# Fitting a minibinder to a strand edge and a hydrophobic face

An exposed β-strand offers backbone hydrogen bonds to a partner that lines up with it, but the oily side chains beside it also need covering, and the charges around them need accommodating. This site on a putative L-xylulose 5-phosphate 3-epimerase from Bacillota posed all three problems to an 80-residue minibinder.

Target sequence: MAQIGIYEKALPKDISWKERFLLAKELGFSFIEMSIDETDERLARLNWSDEMINQIRKDMKETGIRINSICLSGHRRFPFGSSNEAYRIKAKELMVKAIRLAQRLSIKIIQVAGYDVYYEKKQGYHENYLLKDLKKASK

Starting binder: MAEYEFGDDGSLRPIASPDPSDNPALREALARAARIARVFVEAARRLGIDDFELRVEFEYDDDDGDTTHTGEAIYRLPPR

Predicted starting complex, target first:
Amino acid sequence: MAQIGIYEKALPKDISWKERFLLAKELGFSFIEMSIDETDERLARLNWSDEMINQIRKDMKETGIRINSICLSGHRRFPFGSSNEAYRIKAKELMVKAIRLAQRLSIKIIQVAGYDVYYEKKQGYHENYLLKDLKKASK
Amino acid sequence: MAEYEFGDDGSLRPIASPDPSDNPALREALARAARIARVFVEAARRLGIDDFELRVEFEYDDDDGDTTHTGEAIYRLPPR
């Protein structure tokens, strides 16, 4: 049986997660792709409490609709290749938290964009910052 | 679409990878995608997380520069 998903942003913005699951079910979808974008509201999901995670898991079980993937675009705001060290630190923080969020919700797919910077003027030294961070992490 | 799997030693093994041709922009986009994927996989391994798929979406121009294409590289970290 073919399963059909919907991207979260195709659903109304100002409704609860249970309402999103119920609406997706009513419309005939099987899963939702969650957005973690540049906004403080969606970035804050990376810090959901255990209570919130448990509630989301309960809602998925009750509705039969799952969150299948995370579309992670927060690195547009905090790119790995930024000339700003604070942004590079934040980029790694977002990455780690997104991977943990996926684990906590039993999500096995994360989608990202393949750029070193998004808004900053692109130059070769941005790639050097990315490589430097990889060497630090590889101990 | 390109698909890879990470080995325990950090190597990338293609699973279903079309020949990227002689398009330098596509080759660079794939190289950038791989650099990003290594950052994510290393973080997942530090957290003890496996059985995980990262999809990296990218854009590249064709050889004459008139058309922009969207591509995707999929990187799998298999279960231990």
């Amino acid at each position: 049986m073919a399963q059909i998903g919907i991207y979260e942003k195709a659903l109304p913005k100002d409704i609860s997660w249970k309402e999103r699951f119920l609406l997706a079910k009513e419309l005939g979808f099987s899963f939702i792709e969650m957005s973690i974008d540049e906004t403080d509201e969606r970035l804050a999901r990376l810090n959901w409490s255990d209570e919130m995670i448990n509630q989301i898991r309960k809602d998925m079980k009750e509705t039969g609709i799952r969150i299948n993937s995370i579309c992670l675009s927060g690195h547009r705001r905090f790119p790995f290749g930024s000339s700003n060290e604070a942004y590079r630190i934040k980029a790694k923080e977002l990455m780690v938290k997104a991977i943990r969020l996926a684990q906590r919700l039993s999500i096995k797919i994360i989608q990202v964009a393949g750029y070193d910077v998004y808004y900053e003027k692109k130059q070769g030294y941005h790639e050097n910052y990315l490589l430097k961070d990889l060497k630090k992490a590889s101990k | 679409m390109a698909e890879y799997e990470f080995g325990d030693d950090g190597s990338l093994r293609p699973i279903a990878s079309p020949d990227p041709s002689d398009n330098p922009a596509l080759r660079e986009a794939l190289a950038r995608a791989a650099r990003i994927a290594r950052v994510f996989v290393e973080a997942a391994r530090r957290l003890g997380i496996d059985d995980f798929e990262l999809r990296v979406e990218f854009e590249y121009d064709d050889d004459d520069g008139d058309t922009t294409h969207t591509g995707e590289a999929i990187y799998r970290l298999p279960p231990r």

All structures here were computed, and every verdict on binding is a prediction from the modelled interface, not a measurement. Binder residues are given by position, while names such as M95 always belong to the target.

Initially, the binder's third strand paired with the target from K108 to G114, and its first helix lay across M95 and I99. Each candidate was made from the best design so far, and its mutations were kept only if it took that design's place.

## The paired strand and the helix beside it

The first candidate carried D to F at position 51, V to N at 56 and E to D at 57. The predicted call was reduced binding. Position 51 gave up its salt bridge with K108, and position 57 lost its backbone hydrogen bonds to V112 and G114. A new bond from the asparagine to the A113 backbone apparently did not compensate.

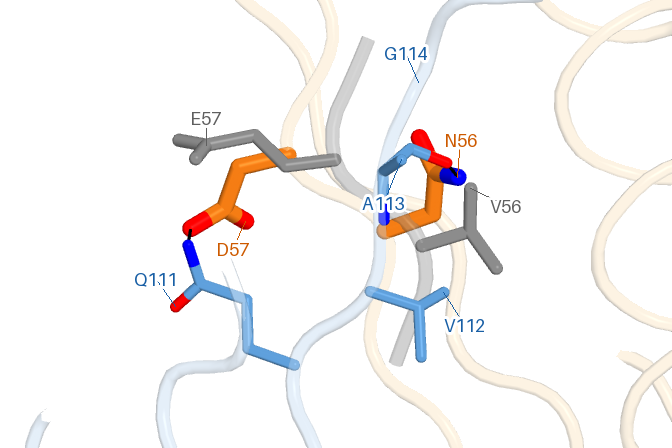
Positions 56 (V to N) and 57 (E to D) near Q111 to G114, with old side chains gray, new ones orange and target residues blue. Here and below, any dashes link polar atoms that lie close in one sampled model; only those that persist from model to model count as bonds in the text.

Next came R to N at position 32, F to H at 40, A to L at 43 and L to W at 54. Predicted binding deteriorated sharply. The asparagine lost the salt bridge with D116, and the histidine no longer reached L72 or I99. Leucine and tryptophan both added hydrophobic contacts, so touching more residues was not enough.

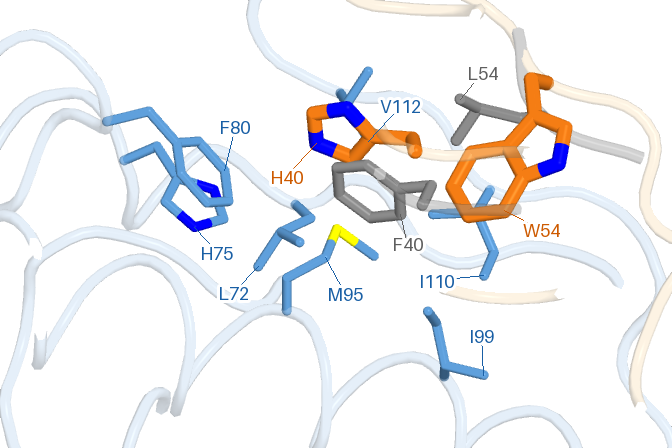
Positions 40 (F to H) and 54 (L to W) near F80, M95, I99 and V112.

Once F to V at position 40, E to N at 42, L to V at 54 and E to T at 59 were in the sequence, expected affinity was lower. Position 40 lost L72, F80 and I99, and position 54 lost V112. The shorter valines probably left the hydrophobic face underfilled.

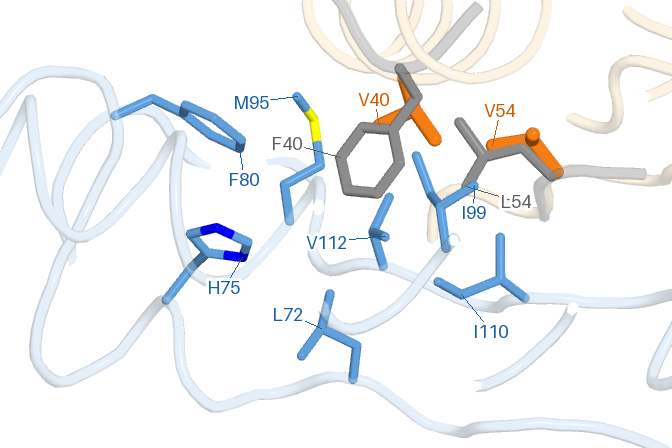
Positions 40 (F to V) and 54 (L to V) near F80, I99, I110 and V112.

Per the model, F to V at position 40, R to Y at 46, E to L at 53 and V to Y at 56 probably lowered affinity a great deal. The binder could not be placed reliably, so there were no trustworthy contacts to explain why.

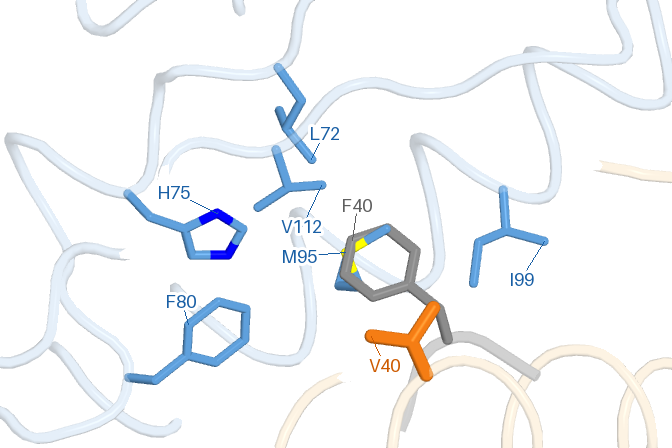
Position 40 (F to V) with L72, F80, M95, I99 and V112.

The set of R to N at position 38, V to I at 39, V to R at 56 and E to K at 57 fell far below the best design so far in predicted binding. The binder shifted. The new arginine left V112 for a salt bridge with D116, position 32 lost its packing there, and position 57 lost its backbone bonds. One new ion pair seemed a poor trade.

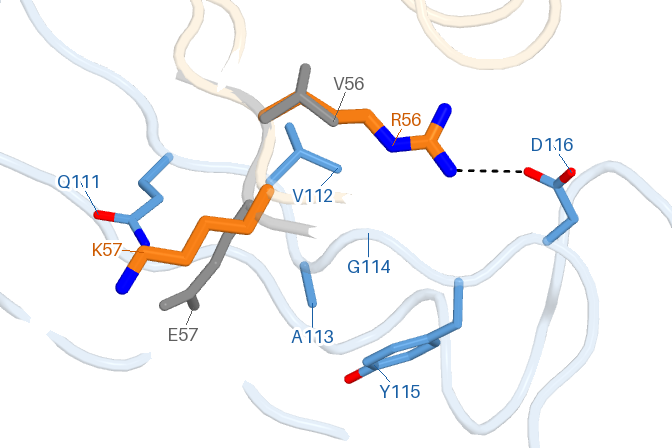
Positions 56 (V to R) and 57 (E to K) beside Q111 to D116.

With R to A at position 32, F to H at 40, A to L at 43 and E to R at 57 in place, the modelled binder appeared to underperform. Position 57 kept its backbone pairing but lost its hydrogen bond to Q111. Alanine could not bridge to D116, and the more polar histidine again missed L72 and I99.

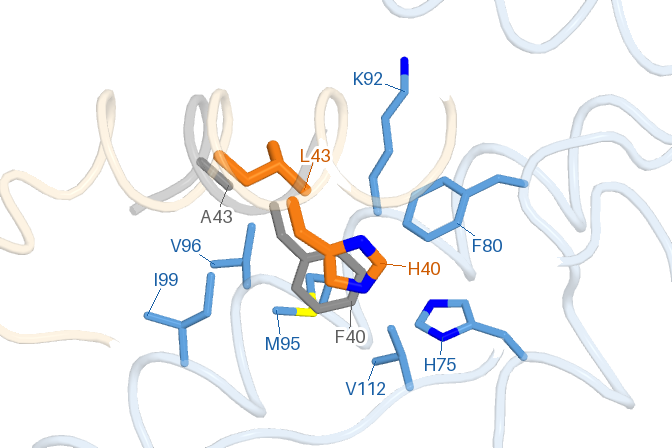
Positions 40 (F to H) and 43 (A to L) near F80, M95, V96 and I99.

## Around I99 and the helix face

Another candidate combined A to R at position 16, I to V at 49 and F to L at 52. The predicted call was enhanced binding, making this the best design so far. Where phenylalanine had touched only I110, leucine reached I99 and K108 too, perhaps because its branched side chain fitted better between the target's helix and strand. Valine kept the contacts with I99 and Q103, and position 16 stayed off the target. Elsewhere, position 32 gained a hydrogen bond to the G114 backbone, while position 40 lost L72, F80 and V112.

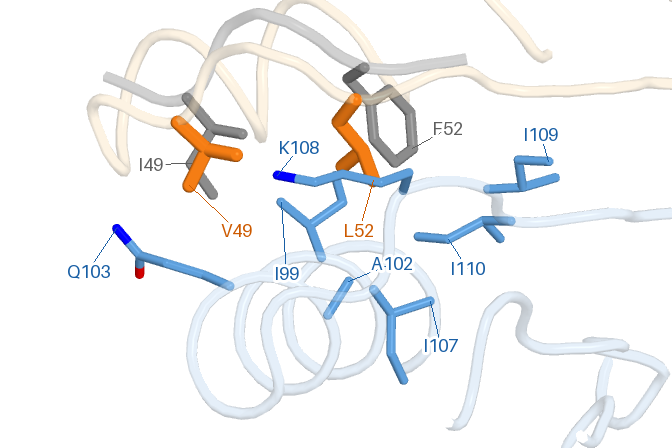
Positions 52 (F to L) and 49 (I to V) near I99, Q103, K108 and I110.

For R to A at position 35, V to K at 39 and F to V at 40, predicted binding deteriorated. Alanine gave up the salt bridge with D116. Lysine found one with D133, but brought a charge next to hydrophobic F80 and M95, a likely cost. Position 40 kept the same partners.

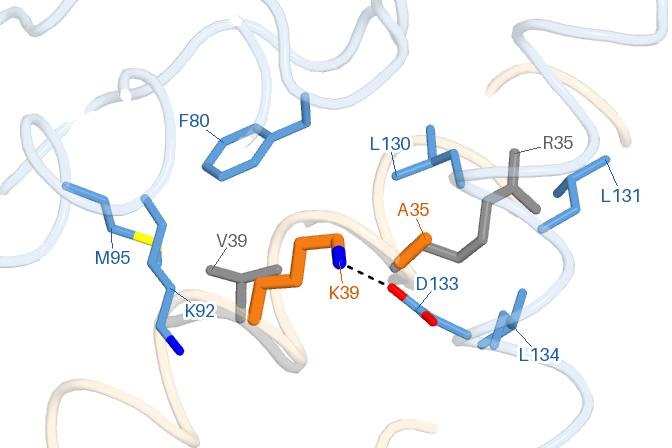
Positions 39 (V to K) and 35 (R to A) near F80, M95, L130 and D133.

Once E to N at position 28, F to L at 40 and R to V at 55 were introduced, expected affinity was much lower, although a like charge near E127 had gone. Valine kept the backbone pairing but no longer covered I109, and leucine exchanged I99 for V112. Position 35 also lost its salt bridge with D116, which may have added to the drop.

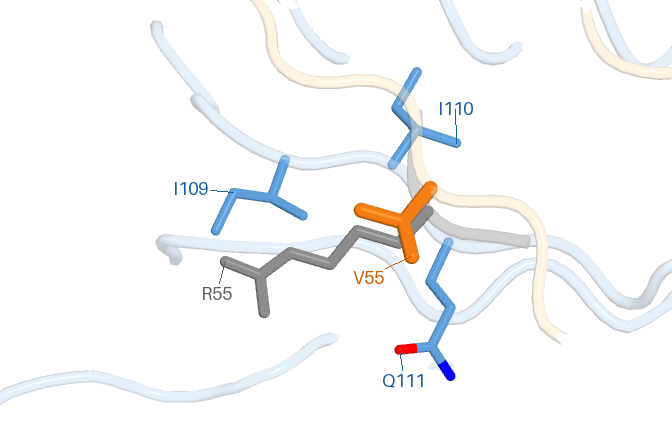
Position 55 (R to V) beside I109, I110 and Q111.

According to the model, I to L at position 15, D to P at 19, A to G at 43 and E to R at 72 probably boosted affinity, and all four were carried forward. The contacts explained little. Glycine only grazed V96 and I99, where alanine had rested against V96, and the other three positions made no lasting contact. Position 57 did gain packing against Q111.

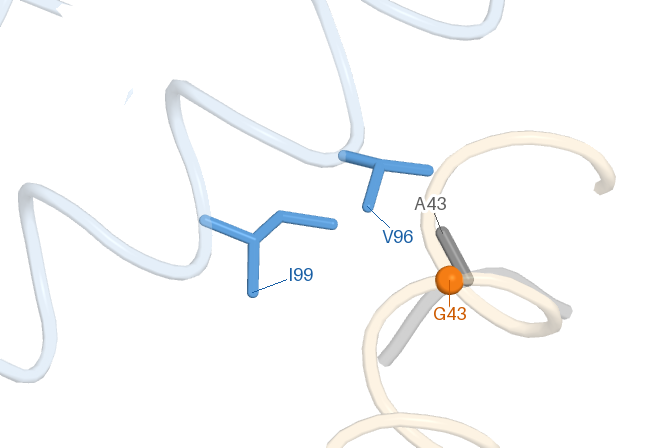
Position 43 (A to G) opposite V96 and I99.

The set of R to M at position 38, A to I at 44, L to E at 52 and E to H at 53 ranked far below the best design so far in predicted binding. Glutamate kept only K108, abandoning I99, A102 and I110, plausibly because a carboxylate is costly to bury among nonpolar side chains. Histidine lost I109, methionine lost L134, and the binder shifted.

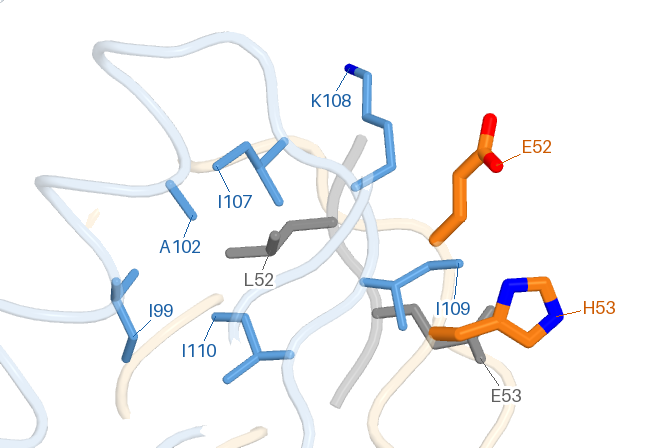
Positions 52 (L to E) and 53 (E to H) near I99, A102, I109 and I110.

## The acidic rim and the neighbouring core

With R to F at position 35, L to Y at 47, V to F at 56 and E to I at 57 in place, the modelled binder appeared weaker. Phenylalanine at 35 spread over F80, L130 and L134 but forfeited the salt bridges with D116 and E127. Tyrosine lost I99, while the backbone pairing at 57 survived. Added aromatic surface apparently could not repay the losses.

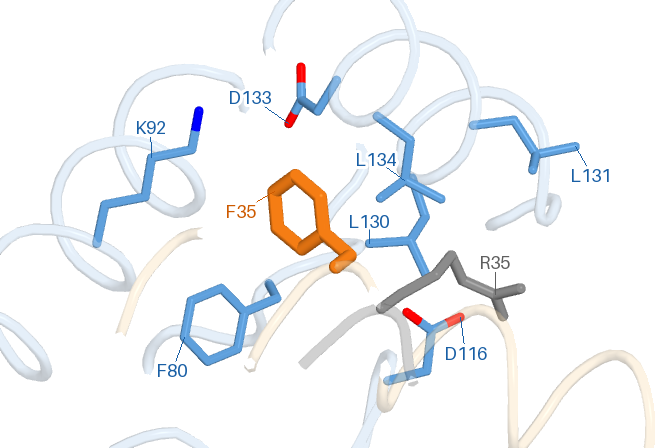
Position 35 (R to F) near F80, D116, L130 and L134.

A further candidate had R to E at position 32, R to E at 46 and V to L at 56. The predicted call was greatly reduced binding. Glutamate at 32 paired with K122 and bonded to the D116 backbone, but lost G114 and Y115 and set its charge beside that of D116. Repulsion probably contributed, since contacts changed little at the other two positions.

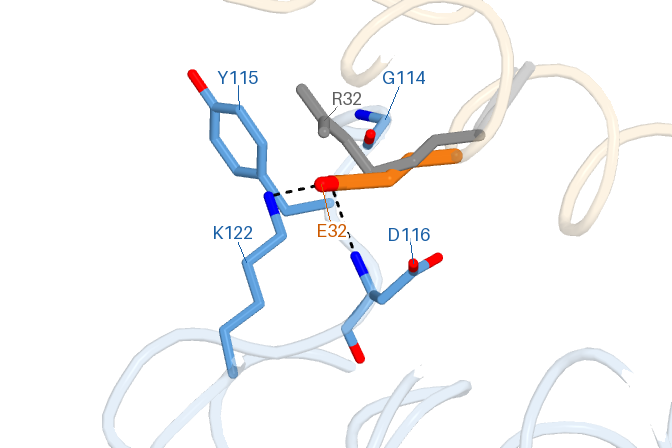
Position 32 (R to E) with G114, Y115, D116 and K122.

For R to L at position 35, F to I at 40, A to L at 44 and R to Y at 46, predicted binding deteriorated steeply. Leucine at 35 still touched E127 and L130 but could form no salt bridges. Isoleucine traded I99 for F80 and V112, and position 39 lost K92 and M95, suggesting that the helix sat less well.

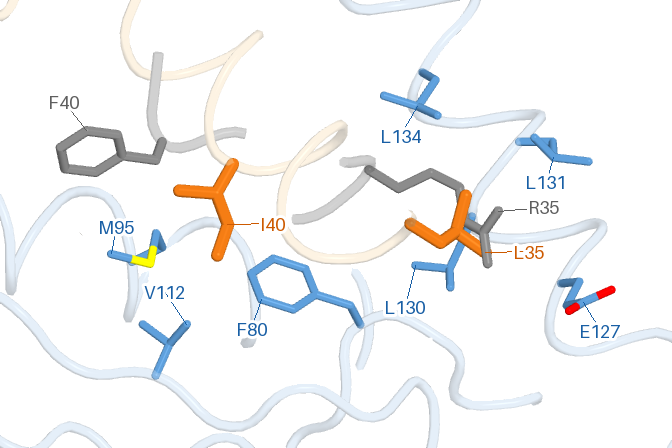
Positions 35 (R to L) and 40 (F to I) near F80, M95, E127 and L130.

Once F to I at position 40, E to Y at 42, R to Y at 46 and E to D at 57 were present, expected affinity was lower. Aspartate kept the backbone pairing this time, so its loss in the first candidate could not be blamed on that residue alone. Tyrosine at 42 gained a bond to the A137 backbone, but position 40 again lost I99, and position 32 lost G114 and Y115.

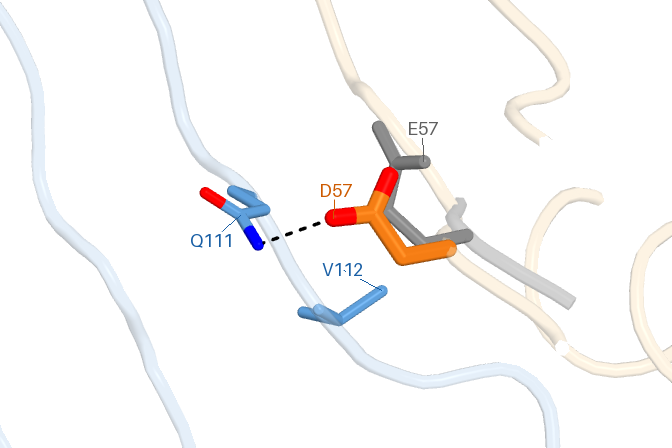
Position 57 (E to D) beside Q111 and V112.

Per the model, R to E at position 46, L to F at 52, L to V at 54 and D to P at 63 probably lowered affinity. Phenylalanine lost I99 and A102, and valine withdrew from M95 and only brushed I110 and V112. Position 40 regained L72, F80 and V112 but lost I99. This was consistent with leucine suiting both strand positions.

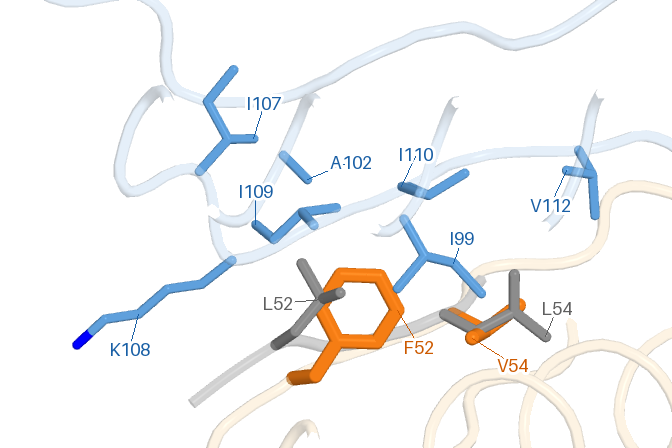
Positions 52 (L to F) and 54 (L to V) near I99, A102, I110 and V112.

## The whole interface

The best design overall combined the mutations of the seventh and tenth candidates, at positions 15, 16, 19, 43, 49, 52 and 72. It had a confidently modelled interface and was predicted to bind far better than the start.

Final binder: MAEYEFGDDGSLRPLRSPPPSDNPALREALARAARIARVFVEGARRLGVDDLELRVEFEYDDDDGDTTHTGRAIYRLPPR

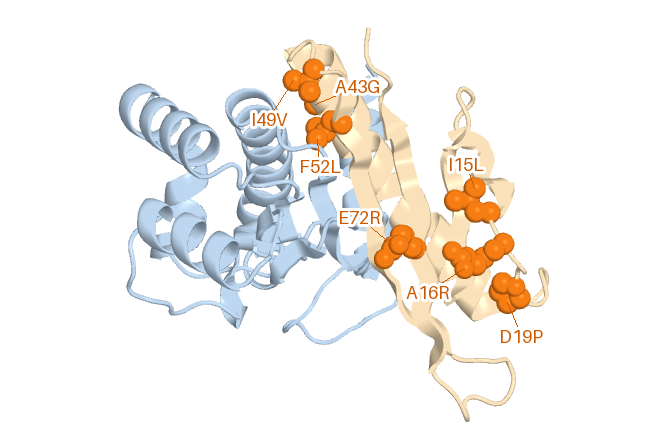
The final complex, with the target pale blue, the binder pale orange and side chains that differ from the start as orange spheres.

Because mutations always came in groups, the preferences at single positions are inferences. The predictions favor a strand that pairs with K108 to G114 through positions 53, 55 and 57. Along it, they favor aspartate at 51 for K108, leucines at 52 and 54 for the hydrophobic face, a long side chain at 55 over I109, and valine at 56 against V112.

On the helix, they favor arginines at 32 and 35 for the rim formed by G114 to D116 and E127. Nonpolar residues at 36, 39, 40 and 47, with valine at 49 just beyond, cover F80, M95, V96 and I99. Every candidate that replaced phenylalanine at 40 fared worse, as did those that enlarged 43 or 44. The predictions argue against charges on the hydrophobic face, an acid beside D116, and extra bulk gained at the expense of salt bridges or strand pairing.